Interviewer: The target is an antibiotic biosynthesis monooxygenase from Actinomycetes: MSVIMIAEVAGADATFIDAMRAAGVAEALATRPGFVSHISGAADSGYRVVEVWESREAHQDWVDKVVLPNMPPGAPAPTTEYIDLLMAVPEG

The starting antibody Fv, numbered sequentially along each chain, is: VH: QVQLQQSGAELVKPGASVKISCKASGVTFTRYIDNWVKQRPGKGLEWIGQIIPFLRVINYNGKFKGKATLTADKSSSTAYMQLSSLSSEDSAVYFCARMDTSDIDKLTFYWGQGTSVTVSS VL: DIQMTQTTSSLSASLGDRVTISCRASQDVNNDLNWYQQKPDGTVKLLIYYASKLHSGVPSRFSGSGSGTDYSLTISNLEQEDIATYFCQQILLPPWTFGGGTKLEIK

Predicted complex (target, then binder):
């Protein structure tokens, strides 16, 4: 079942993405099996990420292999929530 | 099974451009990544870049940015790579390779037969 | 960039031998590593993906092992058709770099 993944890095601001881009994380994300889409931005509470994945296991593998090892020093572990995907526009 | 057929060998002059095609046939997947790889004699393999049609993403190895331009035509199931401002260092065999990304646990990767490009003065 | 090193560029072995080809990454690639076979006519195919998983249609005498920075391809019971050059590739982070290759010959 495809999932909507919602995550936040508490207290992180717009500079969070600079470190991830420098490591090639965005390019790697586009190649991960099961990846569908990514949007993210800085909220008052932290850096907020919304992604669609074909399974939560695909996202967990991505986090373990790439995201966590490339987190900026001192950044807290992201909080993560999974919601079943019922509708997407555009489809697919 | 996916089969990748590349365009034929090219003999070109320095400063020219060349465009190599890679046509997929057989059972095709909607979620795939087309990669391009360079092989010079005795030099091994270099990743040039990739095009990901279903995400509308193109990624380049920085070494090939400005040298290679990747495009695709979904209606003909054909990927293209253009090489510009050719020099002797561009003489190589160029491969396309399609990665199926539909299954997290099972990676499938098909290679074209290669296209020889010879740049001669 | 992650550098992939295959220190053995050429290897000779006899039919029936067990052969091991090594690949070292400049940093942990977390088993995101593929092995490819390139036959003398230039054709390339995937043998092993994710360090140890056998690609469909590949004979079971091929196996992959390793973790972290050190990986190996093993060919048991070497056959004539195994004359080829073998490449590793990391698929963790771009650029998706290859090892320099190990050419296998049968004496």
């Amino acid at each position: 079942m495809s999932v909507i993944m919602i995550a936040e890095v508490a207290g992180a601001d717009a500079t969070f993405i600079d470190a991830m881009r420098a490591a090639g994380v965005a390019e790697a994300l586009a190649t991960r099996p099961g990846f569908v889409s990514h949007i993210s931005g800085a909220a008052d509470s932290g850096y907020r990420v919304v992604e669609v994945w074909e399974s939560r296991e695909a996202h967990q593998d991505w986090v373990d292999k790439v995201v966590l090892p490339n987190m900026p020093p001192g950044a807290p572990a992201p909080t993560t929530e999974y919601i079943d995907l019922l509708m997407a526009v555009p489809e697919g | 099974q996916v089969q990748l057929q590349q365009s034929g060998a090219e003999l070109v002059k320095p400063g020219a451009s060349v465009k190599i095609s890679c046509k997929a046939s057989g059972v095709t997947f909607t979620r795939y990544i087309d990669n391009w790889v360079k092989q010079r004699p005795g030099k091994g393999l270099e990743w040039i870049g990739q095009i990901i049609p279903f995400l509308r993403v193109i990624n380049y190895n920085g070494k090939f940015k400005g040298k290679a331009t990747l495009t695709a035509d979904k209606s003909s199931s054909t990927a293209y790579m253009q090489l510009s401002s050719l020099s002797s260092e561009d003489s190589a065999v160029y491969f396309c390779a399609r990665m199926d990304t539909s299954d997290i646990d099972k990676l499938t990767f098909y290679w074209g037969q290669g296209t020889s490009v010879t740049v001669s003065s | 960039d992650i550098q992939m090193t295959q220190t053995t560029s050429s290897l000779s072995a006899s039919l029936g031998d067990r052969v091991t080809i090594s690949c070292r990454a400049s940093q942990d690639v977390n088993n995101d590593l593929n092995w490819y076979q390139q036959k003398p006519d230039g054709t390339v195919k995937l043998l092993i993906y994710y360090a140890s998983k056998l690609h469909s249609g590949v004979p079971s005498r091929f196996s992959g092992s390793g973790s972290g920075t050190d990986y190996s391809l093993t060919i048991s019971n070497l056959e004539q058709e195994d004359i080829a050059t073998y490449f590793c590739q990391q698929i963790l982070l771009p650029p998706w770099t290859f090892g320099g290759g190990t050419k296998l010959e049968i004496k």

Designer: Every structure and every effect on binding here is a computed prediction rather than a measurement.

Interviewer: Should the mutant with heavy-chain I33A+Q50L+L55I bind worse than the starting design?

Designer: Yes, it is predicted to be far worse. Originally, I33 in CDR-H1 rests against target T31, while in CDR-H2, Q50 grazes target E27 and T31, and L55 meets A30 and F35. The mutant has no reliable placement on the target. Shrinking I33 may remove nonpolar support, but no single change can be blamed.

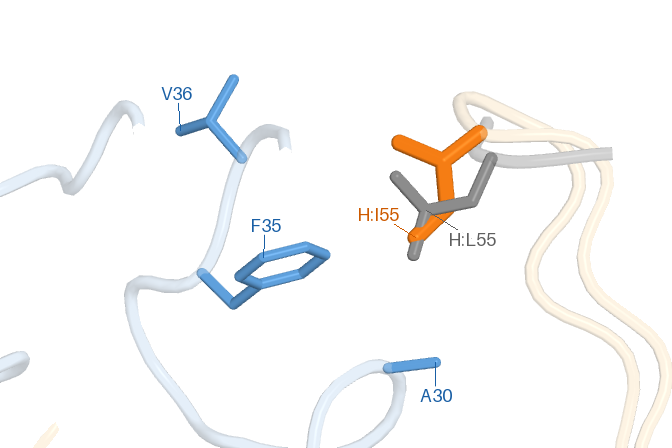
Heavy-chain L55I beside A30, F35 and V36, with the old side chain gray, the new one orange and target residues blue. These views use one predicted model apiece and draw its polar contacts as dashes; some don't hold up in repeat predictions, and the text doesn't count them.

Interviewer: If we introduce light-chain L92I, should we expect improvement?

Designer: Yes, a large predicted improvement, making this the best design so far. Both leucine and isoleucine at this CDR-L3 position lie against target K65 and V66, and neighboring light-chain L93 now reaches target G24. Isoleucine branches closer to the backbone and may fit this helix better, though the contacts hardly explain so large a gain.

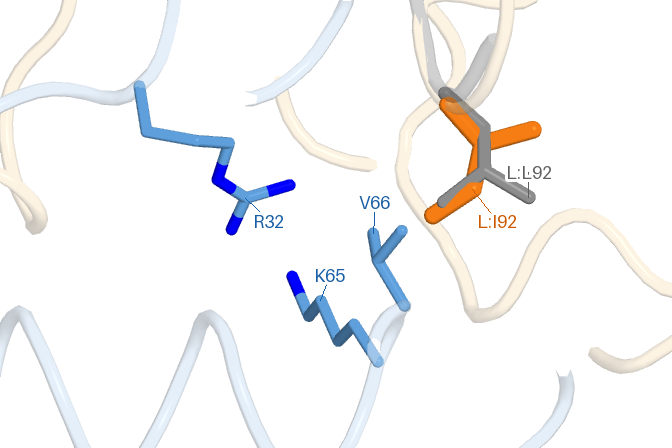
Light-chain L92I near target R32, K65 and V66.

Interviewer: I only have budget for improvements. Does heavy-chain I104P + light-chain N30K qualify?

Designer: It does; predicted binding rises, and both changes join the best design so far. In CDR-H3, I104 meets target A58 and D61, whereas proline sits against P33, G34, E54 and A58. Its ring may steady the loop. In CDR-L1, K30 keeps asparagine's contact with target K65 and adds a backbone hydrogen bond. Either change could be responsible, and some CDR-L3 contacts are lost along the way.

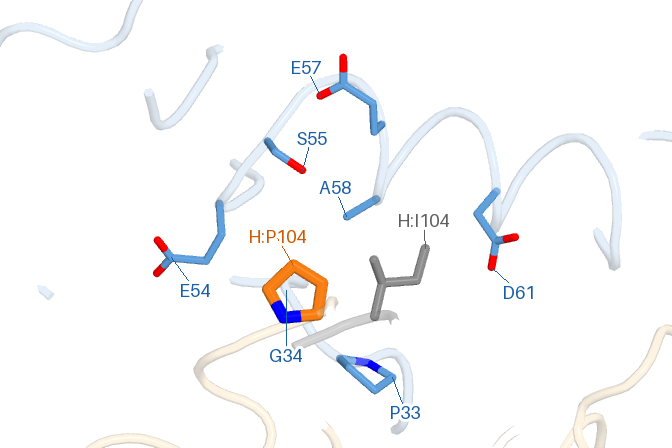
Heavy-chain I104P among target P33, G34, E54, A58 and D61.

Interviewer: Suppose we add heavy-chain L55F + light-chain K30R. Is binding predicted to drop?

Designer: No, it is predicted to stay level, so neither is kept. F55 adds target V36 to leucine's A30 and F35, but heavy-chain F54 loses V36. R30 reaches target P69 and stays against K65, without the hydrogen bond. The larger side chains seem merely to trade contacts.

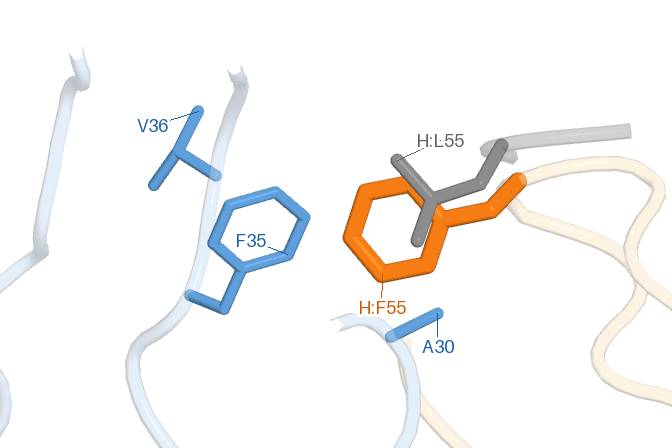
Heavy-chain L55F beside target A30, F35 and V36.

Interviewer: Does heavy-chain I33M + light-chain K30R+D32I make the antibody bind better?

Designer: No, the prediction is far worse, and the antibody docks differently. M33 meets target P69 instead of T31, and R30 leaves K65 for a salt bridge with D64. In CDR-L1, D32 forms salt bridges with target R32 and K65; uncharged isoleucine cannot, and lies against D64 instead. Losing that charge pairing plausibly unseats the antibody, although I33M may contribute.

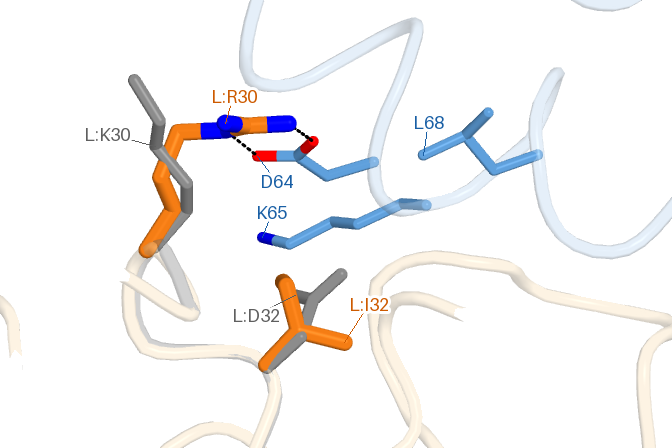
Light-chain K30R+D32I near target D64, K65 and L68, with the old binder laid onto the new pose.

Interviewer: Should heavy-chain R31L+P104S + light-chain I92M bind worse than the best design so far?

Designer: Yes, far worse in the prediction, with no trustworthy docked arrangement. Leucine cannot reproduce the salt bridge from R31 in CDR-H1 to target E54. Serine lacks the ring that lies against target P33 and G34, and methionine puts a flexible chain where I92 meets target V66. Any of these could matter.

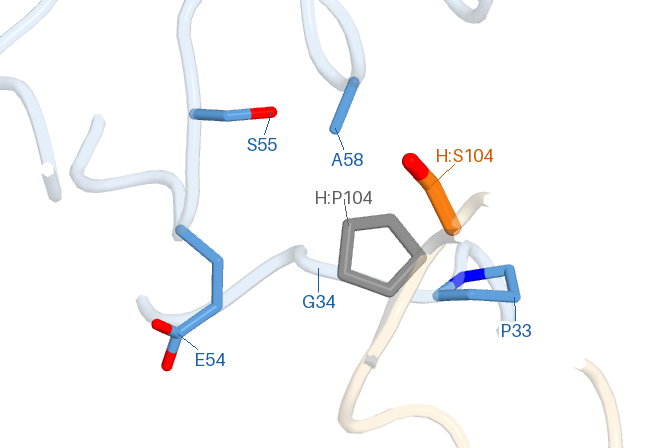
Heavy-chain P104S near target P33, G34, E54 and A58, with the mutant laid onto the earlier design's pose.

Interviewer: With heavy-chain N59I+D103E + light-chain L93R, should we expect improvement?

Designer: No, expect a large decline. N59 in CDR-H2 hydrogen-bonds to the backbone of target E27; isoleucine stays close but has no polar group to do so. E103 loses aspartate's faint contact with target P33. R93, like leucine, only skims the surface, and light-chain I92 loses target V66. The missing hydrogen bond is one possible cause.

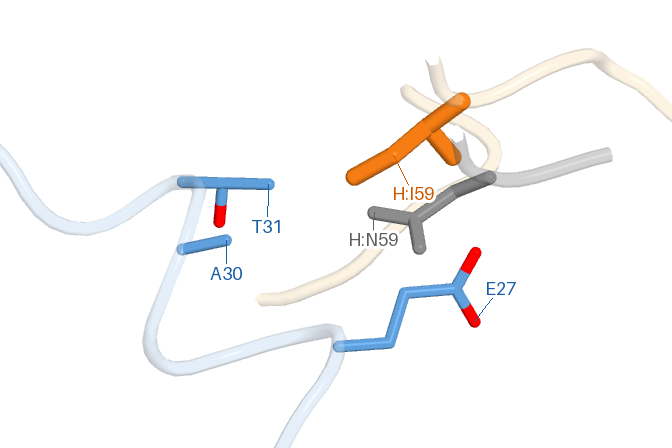
Heavy-chain N59I beside target E27, A30 and T31.

Interviewer: Does heavy-chain P104Y + light-chain P94L earn a place on predicted binding?

Designer: It doesn't; the prediction is flat. Tyrosine keeps target P33 and A58, gives up G34, and makes hydrogen bonds with D61 and, through backbone, E54. In CDR-L3, L94 keeps target E27 and swaps A28 for T31. Meanwhile, heavy-chain V57 and N59 lose packing against that same helix, perhaps cancelling the gains.

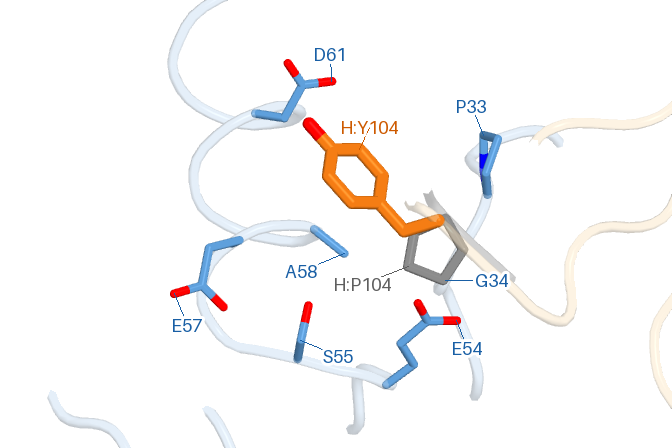
Heavy-chain P104Y among target P33, E54, E57, A58 and D61.

Interviewer: Assume heavy-chain N59Q+P104L + light-chain L93F. Is binding predicted to drop?

Designer: Yes, steeply. Q59 preserves the hydrogen bond to target E27, and F93 makes firmer contact with target V66 than leucine does. However, L104 retains only P33 and A58 of proline's partners, and heavy-chain F54 loses target V36. A looser CDR-H3 fit or glutamine's extra length may hurt; evidently the E27 bond alone is not enough.

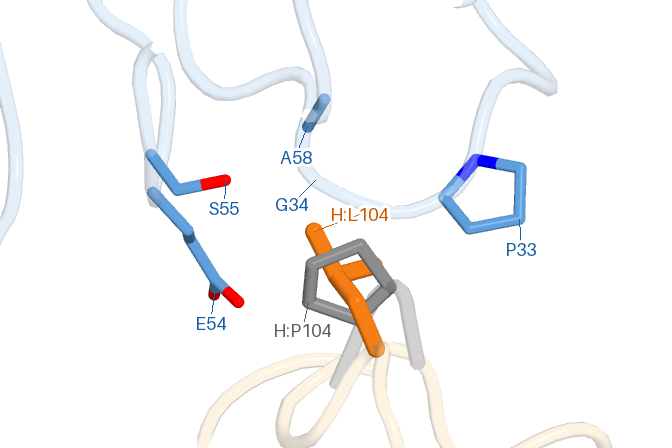
Heavy-chain P104L near target P33, G34, E54 and A58.

Interviewer: Does heavy-chain F54W+L55A+S102D improve binding?

Designer: No, predicted binding stays about the same. In CDR-H2, tryptophan covers target F35 as well as V36, while A55 gives up F35 and only brushes A30. In CDR-H3, D102 remains peripheral like serine, near target G34 and E54. The larger ring may compensate for the smaller neighbor, or leucine may simply be dispensable.

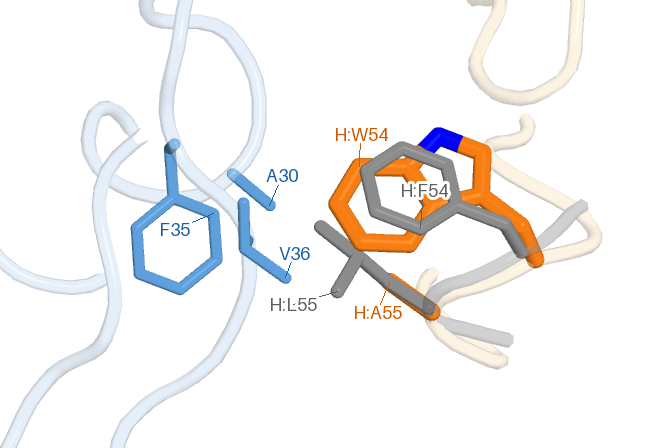
Heavy-chain F54W+L55A beside target A30, F35 and V36.

Interviewer: Should heavy-chain Q50F+F54P bind worse than the best design so far?

Designer: Yes, it is predicted to be worse. F50 presses against target T31, which glutamine only grazes, but P54 loses phenylalanine's hold on V36. The backbone hydrogen bond between heavy-chain T101 and target G34 also disappears. I suspect the missing aromatic ring, though crowding at position 50 could contribute.

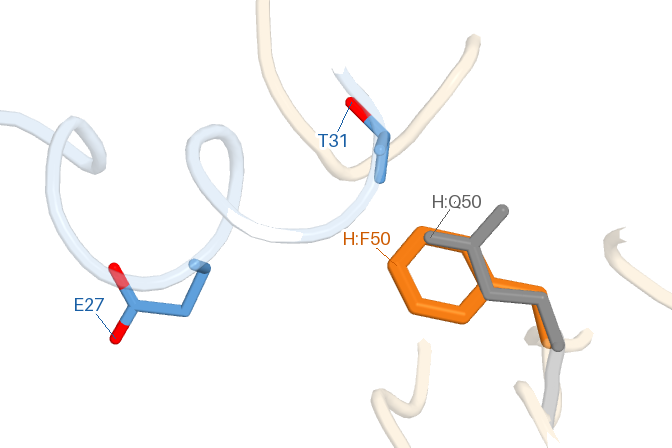
Heavy-chain Q50F near target E27 and T31.

Interviewer: If we introduce heavy-chain R31N+P104R + light-chain D32G, should we expect improvement?

Designer: No, expect a severe decline, with no dependable pose. The mutant removes the charges that pair heavy-chain R31 with target E54 and light-chain D32 with target R32 and K65. It also puts a long, charged side chain in proline's compact site by target P33. The salt bridges probably matter, but their effect isn't separated out.

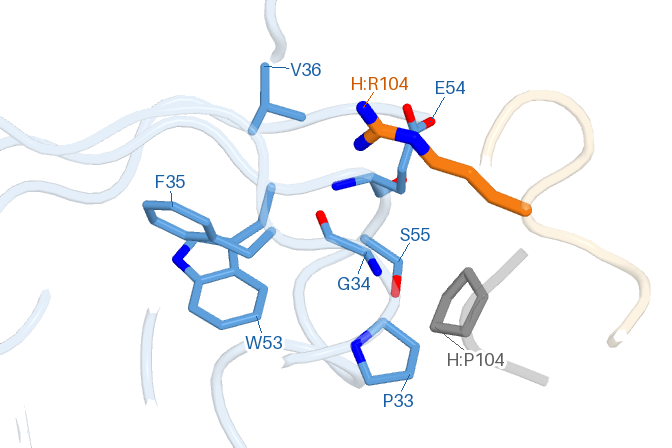
Heavy-chain P104R near target P33, G34 and E54, with the mutant laid onto the earlier design's pose.

Interviewer: Does heavy-chain T30K+L55A+D103S qualify as an improvement?

Designer: It does; predicted binding goes up, and this becomes the best design so far. The changed residues touch little: K30 in CDR-H1 newly grazes target G92, A55 loses F35 and skims A30, and S103 brushes P33 as aspartate does. The gains are next door, where heavy-chain F54 reaches target F35, and R31 hydrogen-bonds to the F35 backbone and lies closer against E54. Trimming L55 may make room, but L55A also appears in a level mutant, so the credit stays shared.

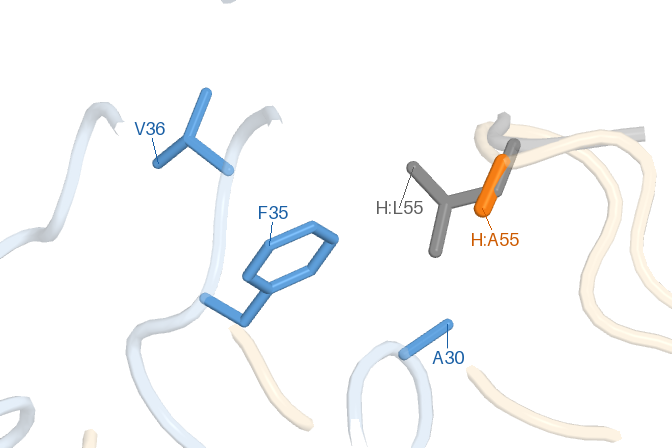
Heavy-chain L55A beside target A30, F35 and V36.

Interviewer: Assume heavy-chain N59A alone. Is binding predicted to drop?

Designer: Yes, sharply. Alanine still touches target E27 but cannot hydrogen-bond to its backbone. Farther away, heavy-chain R31 loses its salt bridge with target E54 and I52 loses T31, and a few new contacts elsewhere don't make up for it. As this change stands alone, I infer that asparagine's length and polar tip help position the heavy chain.

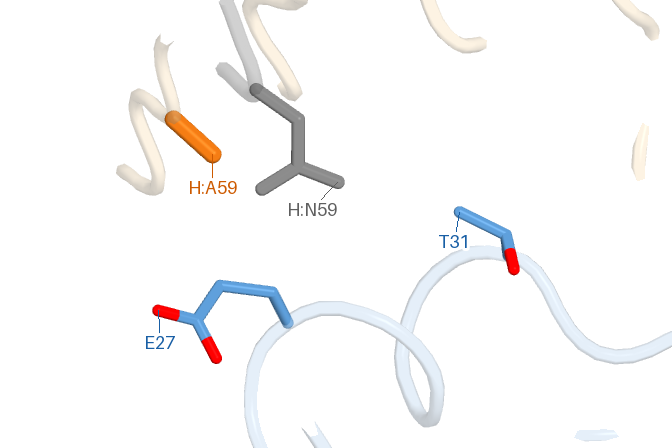
Heavy-chain N59A near target E27 and T31.

Interviewer: Does heavy-chain F54H+S102D+F109T make it bind better?

Designer: No, it is predicted to bind worse. Phenylalanine covers target F35 and V36, whereas the smaller, more polar histidine only skims V36. D102 stays marginal, and position 109 in CDR-H3 has no lasting target contact with either residue. Heavy-chain N59 also loses its hydrogen bond. Histidine probably suits this nonpolar patch poorly, though F109T could disturb the loop indirectly.

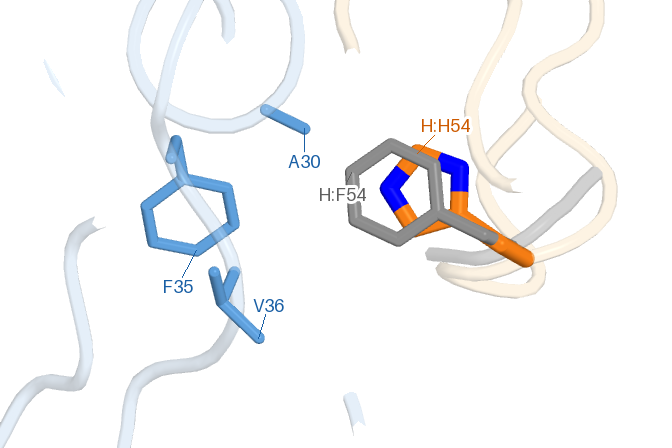
Heavy-chain F54H beside target A30, F35 and V36.

Interviewer: Should heavy-chain N59R + light-chain Y50M+P94V bind worse than the best design so far?

Designer: Yes, the prediction is far worse. R59 touches target E27, but loses the backbone hydrogen bond and forms no salt bridge despite its charge. M50 in CDR-L2 loses tyrosine's light touch on target P33, and V94 loses proline's contact with A28. Heavy-chain I52 and V57 also lose contacts, suggesting a weaker grip along the target's E27 to T31 helix.

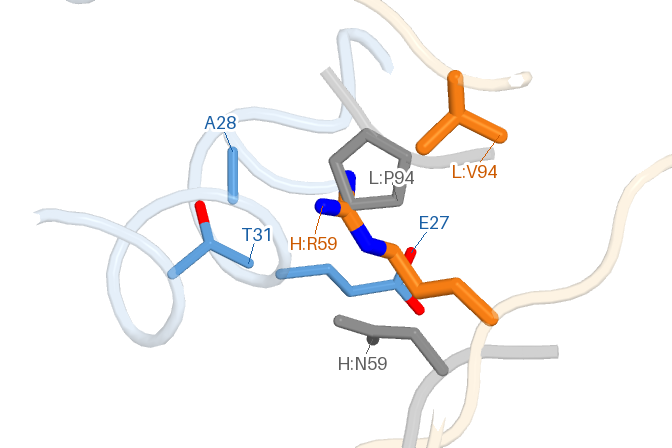
Heavy-chain N59R and light-chain P94V near target E27, A28 and T31.

Interviewer: With light-chain I92L+P94M, should we expect improvement?

Designer: No, expect a decline. Leucine keeps target K65 but loses V66, and M94 trades proline's contact with A28 for glancing ones with E27 and T31. Several CDR-H2 contacts vanish too. This agrees with the earlier preference for isoleucine, though losing the rigid proline may also count.

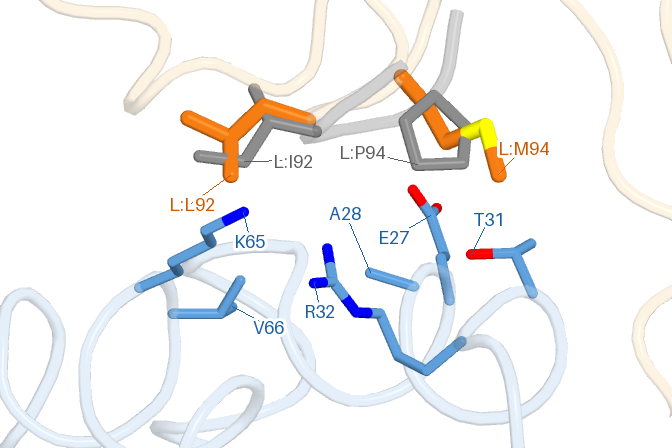
Light-chain I92L+P94M near target E27, A28, T31, K65 and V66.

Interviewer: Which design comes out best overall?

Designer: The one with heavy-chain T30K+L55A+D103S+I104P and light-chain N30K+L92I. It is predicted to bind far better than the start, with a confidently modelled interface.

Its sequence is: VH: QVQLQQSGAELVKPGASVKISCKASGVTFKRYIDNWVKQRPGKGLEWIGQIIPFARVINYNGKFKGKATLTADKSSSTAYMQLSSLSSEDSAVYFCARMDTSSPDKLTFYWGQGTSVTVSS VL: DIQMTQTTSSLSASLGDRVTISCRASQDVKNDLNWYQQKPDGTVKLLIYYASKLHSGVPSRFSGSGSGTDYSLTISNLEQEDIATYFCQQIILPPWTFGGGTKLEIK

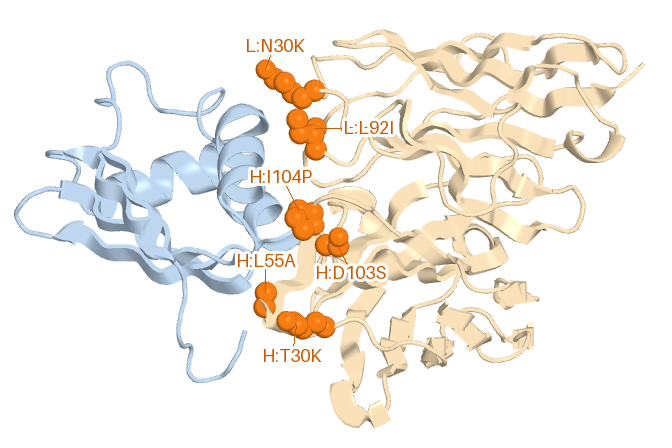
The whole final complex, with the target pale blue, the binder pale orange and side chains that differ from the start as orange spheres.

Interviewer: What does this target want from a binder?

Designer: The predictions favor close nonpolar contacts flanked by well-placed polar groups. The clearest evidence, from single changes, is for isoleucine at light-chain 92, against target K65 and V66, and asparagine at heavy-chain 59, bonded to the E27 backbone.

Combined changes suggest the rest. Keep a positive heavy-chain R31 opposite target E54, and a negative light-chain D32 opposite R32 and K65, with light-chain K30 alongside. Target F35 and V36 suit a large aromatic at heavy-chain 54, while position 55 can be small. Proline at heavy-chain 104 fits by target P33 and G34, with tyrosine apparently tolerated. Heavy-chain I33, I52 and V57 and light-chain P94 and W96 provide nonpolar cover for target A28, A30 and T31.

The predictions argue against replacing heavy-chain N59, removing either salt-bridging residue, putting proline or histidine at heavy-chain 54, or adding bulk just to gain contacts, since new contacts often come with losses elsewhere.